Researcher: The target is bacterial ribosome-binding factor A: MSTYQRPERVAQQLTQILSALLRQGVRDPRVTPLTITRVRMSPDLRVADINVVPLGGDGNGEELVAGLESATGFLRRQVGRQLRLRHTPELRFHLDTMLDQAIEMTRLLDRMSSEREE

The starting antibody Fv, with its heavy chain (HC) and light chain (LC) each numbered sequentially, is: VH: EVQLVESGGGLVQPGGSLRLSCAASGFTLNYYWMHWVRQAPGKGLEWVASIFSYRSSISYADSVKGRFTISADTSKNTAYLQMNSLRAEDTAVYYCARDSRPYGGASLGYWGQGTLVTVSS VL: DIQMTQSPSSLSASVGDRVTITCRASQSIFVEVAWYQQKPGKAPKLLIYSDDELNSGVPSRFSGSRSGTDFTLTISSLQPEDFATYYCQQESFSRSAPITFGQGTKVEIK

In silico complex, binder last:
Amino acid sequence: MSTYQRPERVAQQLTQILSALLRQGVRDPRVTPLTITRVRMSPDLRVADINVVPLGGDGNGEELVAGLESATGFLRRQVGRQLRLRHTPELRFHLDTMLDQAIEMTRLLDRMSSEREE
Amino acid sequence: EVQLVESGGGLVQPGGSLRLSCAASGFTLNYYWMHWVRQAPGKGLEWVASIFSYRSSISYADSVKGRFTISADTSKNTAYLQMNSLRAEDTAVYYCARDSRPYGGASLGYWGQGTLVTVSS
Amino acid sequence: DIQMTQSPSSLSASVGDRVTITCRASQSIFVEVAWYQQKPGKAPKLLIYSDDELNSGVPSRFSGSRSGTDFTLTISSLQPEDFATYYCQQESFSRSAPITFGQGTKVEIK
Repeated sequence: MSTYQRPERVAQQLTQILSALLRQGVRDPRVTPLTITRVRMSPDLRVADINVVPLGGDGNGEELVAGLESATGFLRRQVGRQLRLRHTPELRFHLDTMLDQAIEMTRLLDRMSSEREE
Repeated sequence: EVQLVESGGGLVQPGGSLRLSCAASGFTLNYYWMHWVRQAPGKGLEWVASIFSYRSSISYADSVKGRFTISADTSKNTAYLQMNSLRAEDTAVYYCARDSRPYGGASLGYWGQGTLVTVSS
Repeated sequence: DIQMTQSPSSLSASVGDRVTITCRASQSIFVEVAWYQQKPGKAPKLLIYSDDELNSGVPSRFSGSRSGTDFTLTISSLQPEDFATYYCQQESFSRSAPITFGQGTKVEIK
């Protein structure tokens, strides 16, 4: 079988696994509720780059990423038990600034709509 | 050096109250999970409550919910366990413990020597 | 909540013996285990965390492992200072979840 879709399918699986783990919550209180906005796998499946944003828009994104980095040991061990790859990927978390920009634009457009209806 | 010193134990009647203190030194309490763990005479370890002061995160064992309150005073670097409506089954040595790493991790790496609470008529 | 069943409740052994203590968890997902040693009149001491990570200052004769829902503490060659009671503990990953200890295993001199 072809391996050309393997990184994208691993990224989908990783998104599901991480979303489930993070819904349980993590011990580090800096890890508040969040949305995973993107997962990108390296071609050799050794690294996962994971973009996140705080849910609700009022969280501290820098603290969120710092808390996730502190929890990578646990998260990676759980991923390794469920993902069944030869090597468990390294997890790298990033704050998604593009989604922050999209959220600001949506808020502005909603305000303009509300003013117009009046 | 990290040290935890419990105090406030003693003899109390059923229905009574006690406040335990855990004086911490060698670290800043507010960035670590702090725990109370108890051990009834001749029995095993039972987790009671946990607090993370920086974000005011708190959890309790079901057996103590509504009766016990964990708190901390970061200016005094001290954690507390307020125990109300005490019962005979609350008789135990109460230990204060801290996680090994800040923000959580490596389980309960540091323990005090404990303080005895006896609930008896 | 995750249940931890520790066995045996006690065992007798001689200096130099290999000793094995087991905890079984009610599930394998979201479970990692710590191990503690407690001597009479003393507070517990952390030996192993995250199933198999040796705590600082703990002798290398102690090791931890997992197989499915079975978690094991091994003392490869028992020393006189190792006669004590041992507890496993389910490590809570969630800040709101309960912490659960096994019932304990007393290791006695034969």

Modeller: All structures and effects of edits here are computed predictions, not measurements.

Researcher: What does LC S50→K do? This CDR-L2 serine hydrogen-bonds to target R77.

Modeller: Computed binding drops sharply, and the complex has no reliable pose. Lysine probably brings unwelcome bulk and positive charge next to the arginine. The starting design remains the reference.

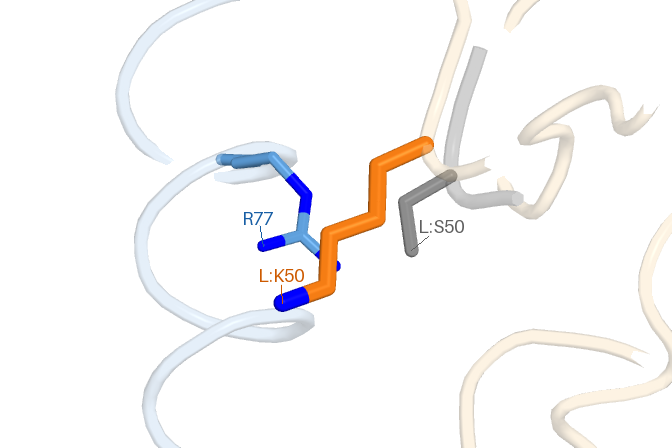
LC S50→K beside target R77, with the old side chain gray, the new one orange and target residues blue. Dashes in these pictures mark polar contacts in a single prediction; some don't hold up in repeat predictions, and the text doesn't count them.

Researcher: And HC I58→T, in CDR-H2? The isoleucine makes no consistent contact with the target.

Modeller: Predicted binding is essentially unchanged, so the reference stays. Threonine makes no lasting contact either, which likely explains the tolerance.

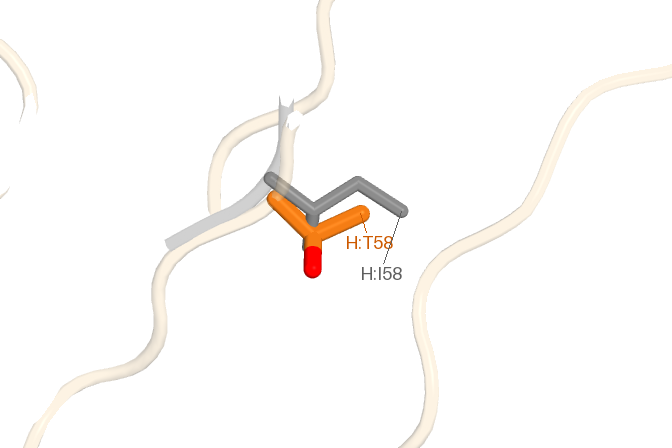
HC I58→T, with no target residue near enough to draw.

Researcher: HC D99→Q changes a CDR-H3 aspartate that forms a salt bridge with target R27.

Modeller: It is predicted to be very harmful and is dropped. No dependable pose emerges. Glutamine can hydrogen-bond but is neutral, so the arginine appears to need its charged partner.

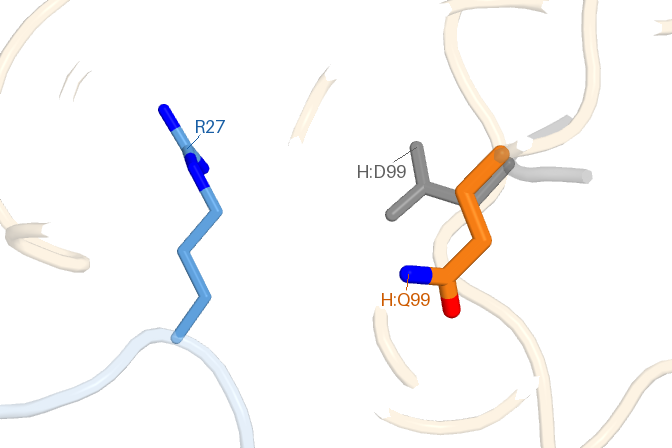
HC D99→Q with target R27.

Researcher: What about LC I99→P? This CDR-L3 isoleucine only grazes target R27.

Modeller: That is predicted to be harmless, without displacing the reference. Proline has no persistent target contact, and the isoleucine's light touch seems dispensable.

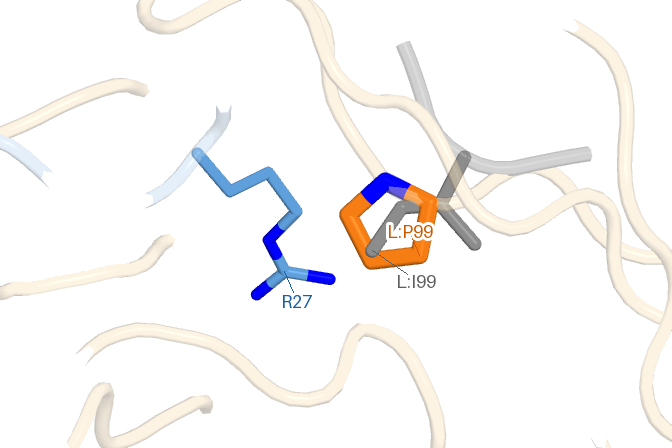
LC I99→P with target R27.

Researcher: Take LC F30→Y + LC S94→L. F30, in CDR-L1, rests against target L21 and Q24, while S94, in CDR-L3, hydrogen-bonds to the backbone of Q24.

Modeller: This design is predicted to bind more tightly and becomes the reference. Y30 keeps the packing and adds a hydrogen bond from its backbone to target Q78. L94 trades the serine's bond for packing against target Q24, V26 and F74, and LC S92 gains packing and hydrogen bonding with target R27. Leucine plausibly suits that partly nonpolar patch, but neither edit can be credited alone.

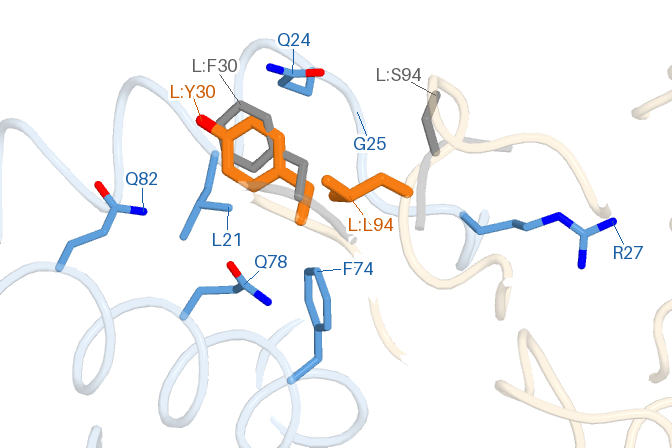
LC F30→Y + LC S94→L among target residues including L21, Q24, F74 and Q78.

Researcher: How does HC Y103→D + LC F93→E fare? Y103, in CDR-H3, lies against target R30. F93, in CDR-L3, covers target F74 and shares a backbone-to-backbone hydrogen bond with target R27.

Modeller: It is far inferior by the score, with no trustworthy pose, and is set aside. Both edits replace a packing ring with an acid, so either could be responsible.

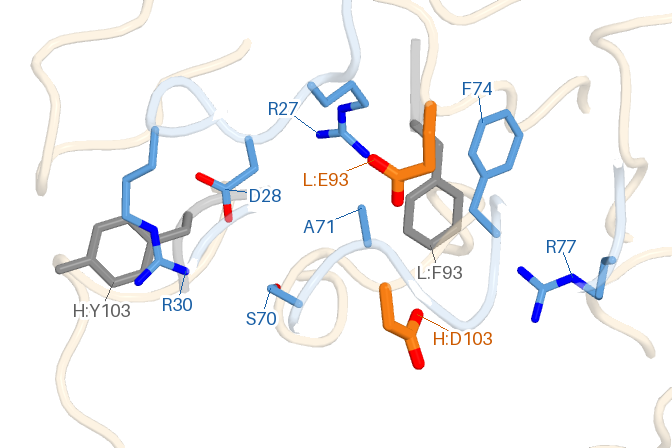
HC Y103→D + LC F93→E near target R27, D28, R30 and F74.

Researcher: Consider HC F52→Y + LC E32→Y. F52, in CDR-H2, sits against target P29. E32, in CDR-L1, packs against target F74 and R77 and forms salt bridges with R77 and R81.

Modeller: Predicted binding is greatly reduced, and the reference holds. The pose is uncertain. Losing the acid between the arginines is a plausible cause, though the pair leaves the effect of HC Y52 unresolved.

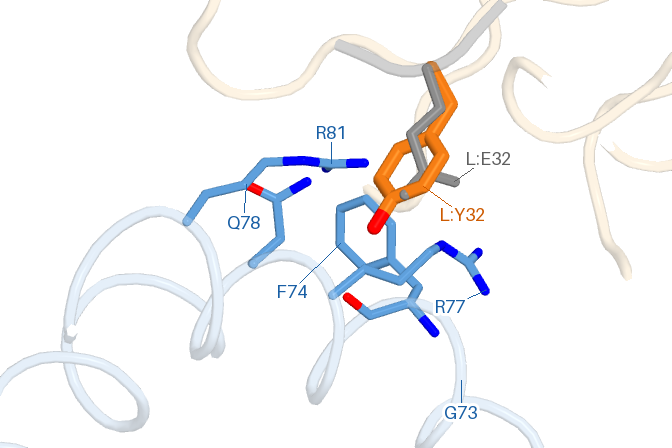
LC E32→Y, overlaid on the earlier design's pose, near target F74, R77, Q78 and R81.

Researcher: What happens with HC Y103→S alone, at the tyrosine against target R30?

Modeller: The design is predicted to bind much more weakly and is not kept. It lacks a reliable pose. This isolates the position and suggests that the large ring matters, since a small hydroxyl side chain cannot stand in for it.

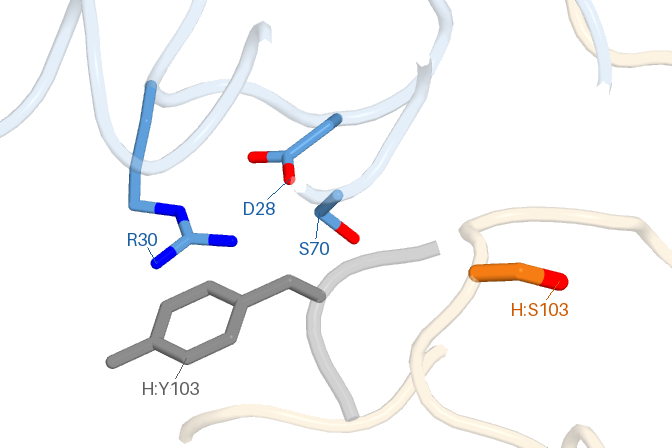
HC Y103→S, overlaid on the earlier design's pose, near target D28, R30 and S70.

Researcher: HC Y103→Q + LC R95→S changes that tyrosine along with a CDR-L3 arginine. R95 packs against target G25 and V26 and hydrogen-bonds to their backbone.

Modeller: Computed binding goes far down, with no convincing pose, so the reference stands. Removing the ring might be enough to explain it, which leaves the contribution of LC R95 unknown.

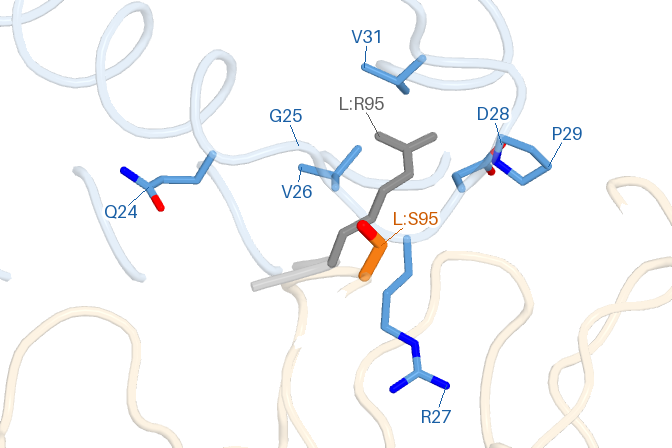
LC R95→S beside the target stretch from Q24 to P29, and V31.

Researcher: What of HC W33→Y? In the reference, this CDR-H1 tryptophan leans on target R27.

Modeller: Predicted binding is improved, making this the new reference. Tyrosine still packs against R27 and also hydrogen-bonds to its backbone, as tryptophan does in the starting design. Elsewhere, LC E32 gains a hydrogen bond to target Q78. The smaller ring and its hydroxyl may fit this loop better.

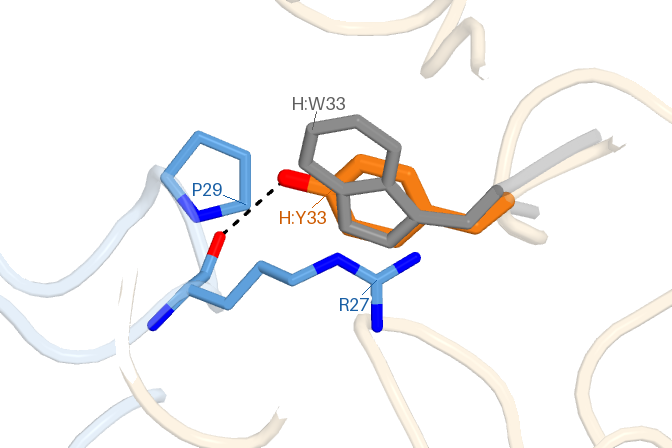
HC W33→Y with target R27 and P29.

Researcher: And LC F93→H? The phenylalanine has its ring against target F74 and its backbone bonded to that of target R27.

Modeller: The edit is predicted to be helpful and joins the reference. Histidine preserves both interactions, while LC R95 loses its packing against target G25. A flat ring seems to suit the position, but the contacts do not explain the gain.

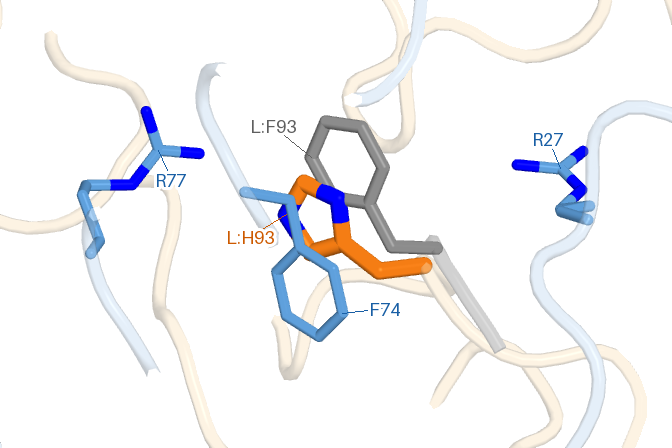
LC F93→H with target R27, F74 and R77.

Researcher: What does LC I99→R do? Here the isoleucine has no regular contact with the target.

Modeller: Computed binding goes down, so isoleucine stays. The new arginine puts positive charge near target R27. Repulsion would explain why this position tolerates neutral proline but not arginine.

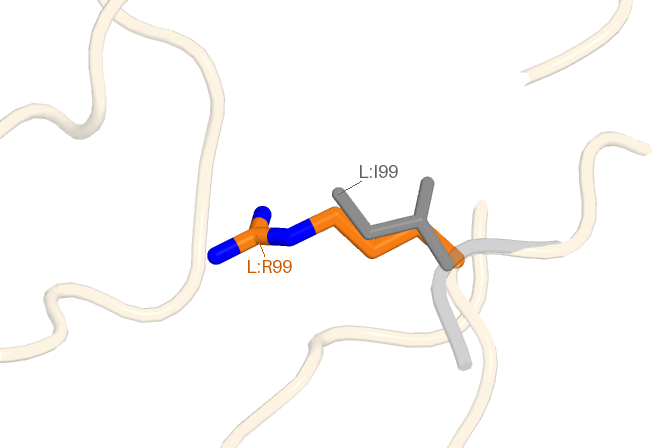
LC I99→R, with no target residue within drawing range.

Researcher: Take HC Y103→E + LC E32→D. Y103 now packs against target D28 and R30. E32 lies against target F74, R77 and R81, with salt bridges to those arginines and a hydrogen bond to Q78.

Modeller: The pair is predicted to be very harmful and is discarded. No pose is dependable. Aspartate keeps the charge but may reach too short a distance, although losing the tyrosine could explain the result by itself.

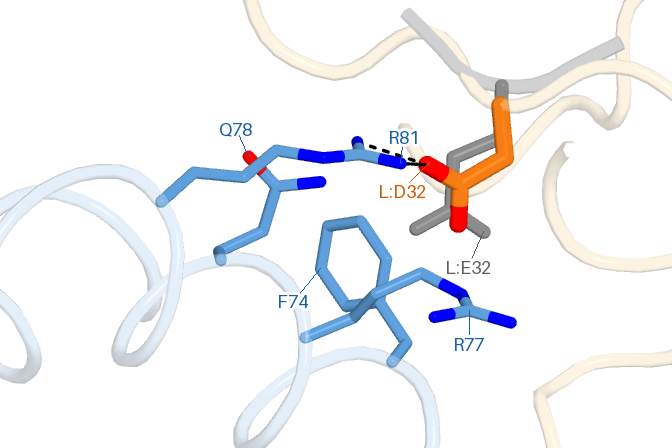
LC E32→D with target F74, R77, Q78 and R81.

Researcher: How about HC Y54→F? This CDR-H2 tyrosine just brushes target E63.

Modeller: It is about equal by the score, and the reference is retained. Phenylalanine makes no sustained contact, so the hydroxyl apparently contributes little here.

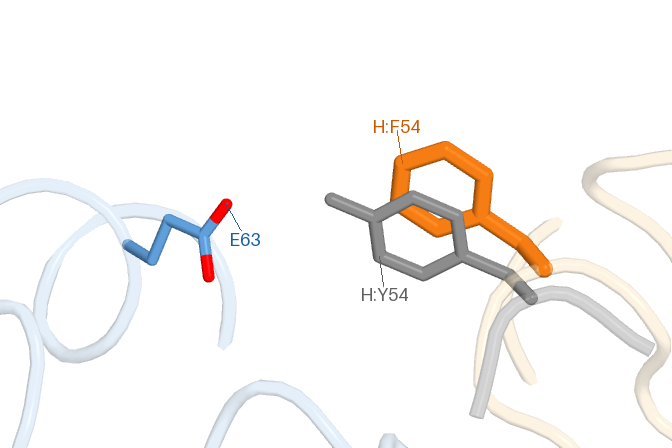
HC Y54→F with target E63.

Researcher: And HC F52→N, at the ring resting on target P29?

Modeller: Predicted binding is about the same, so phenylalanine stays. Asparagine hardly reaches P29, but HC Y54 now packs against target P29 and R30, and HC Y103 against P29. LC Y30 loses its packing against target Q78. The neighbouring rings may compensate for the missing one.

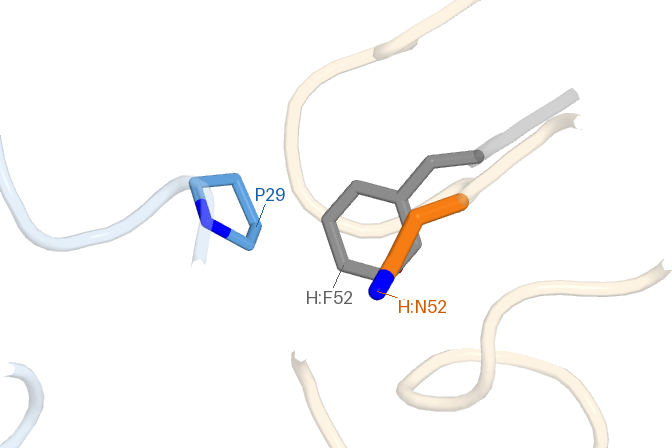
HC F52→N with target P29.

Researcher: Which design is best overall?

Modeller: The one carrying HC W33→Y + LC F30→Y + LC F93→H + LC S94→L. It has a confidently modelled interface and is predicted to bind much more tightly than the start: VH: EVQLVESGGGLVQPGGSLRLSCAASGFTLNYYYMHWVRQAPGKGLEWVASIFSYRSSISYADSVKGRFTISADTSKNTAYLQMNSLRAEDTAVYYCARDSRPYGGASLGYWGQGTLVTVSS VL: DIQMTQSPSSLSASVGDRVTITCRASQSIYVEVAWYQQKPGKAPKLLIYSDDELNSGVPSRFSGSRSGTDFTLTISSLQPEDFATYYCQQESHLRSAPITFGQGTKVEIK

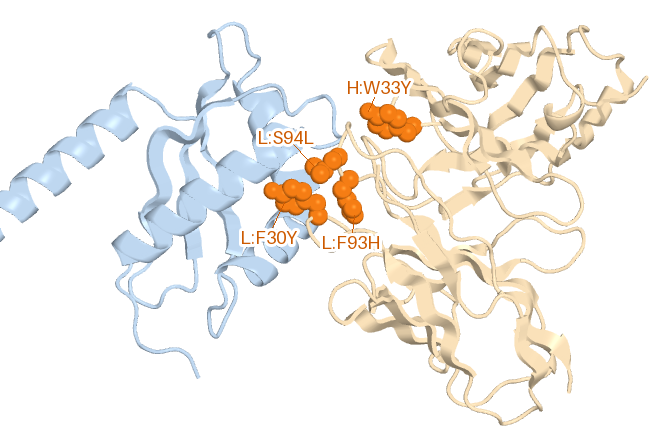
The final complex, with the target pale blue, the binder pale orange and side chains that differ from the start as orange spheres.

Researcher: What does this target want from a binder?

Modeller: The predictions favor a grip on the target loop around R27 and on the helix bearing F74, R77 and R81. At the loop, they favor an acid at HC 99 and tyrosines at HC 33 and HC 103, with LC S92, H93 and R95 supplying hydrogen bonds. At the helix, they favor serine at LC 50 and histidine at LC 93. Tyrosine at LC 30 and leucine at LC 94 are supported only as a pair. Glutamate at LC 32 and arginine at LC 95 look worth keeping, though neither is tested alone.

HC 58, HC 54 and HC 52 tolerate threonine, phenylalanine and asparagine respectively. The predictions argue against placing positive charge near the target's arginines, as at LC 50 and LC 99, neutralizing HC D99, or removing the ring at HC 103.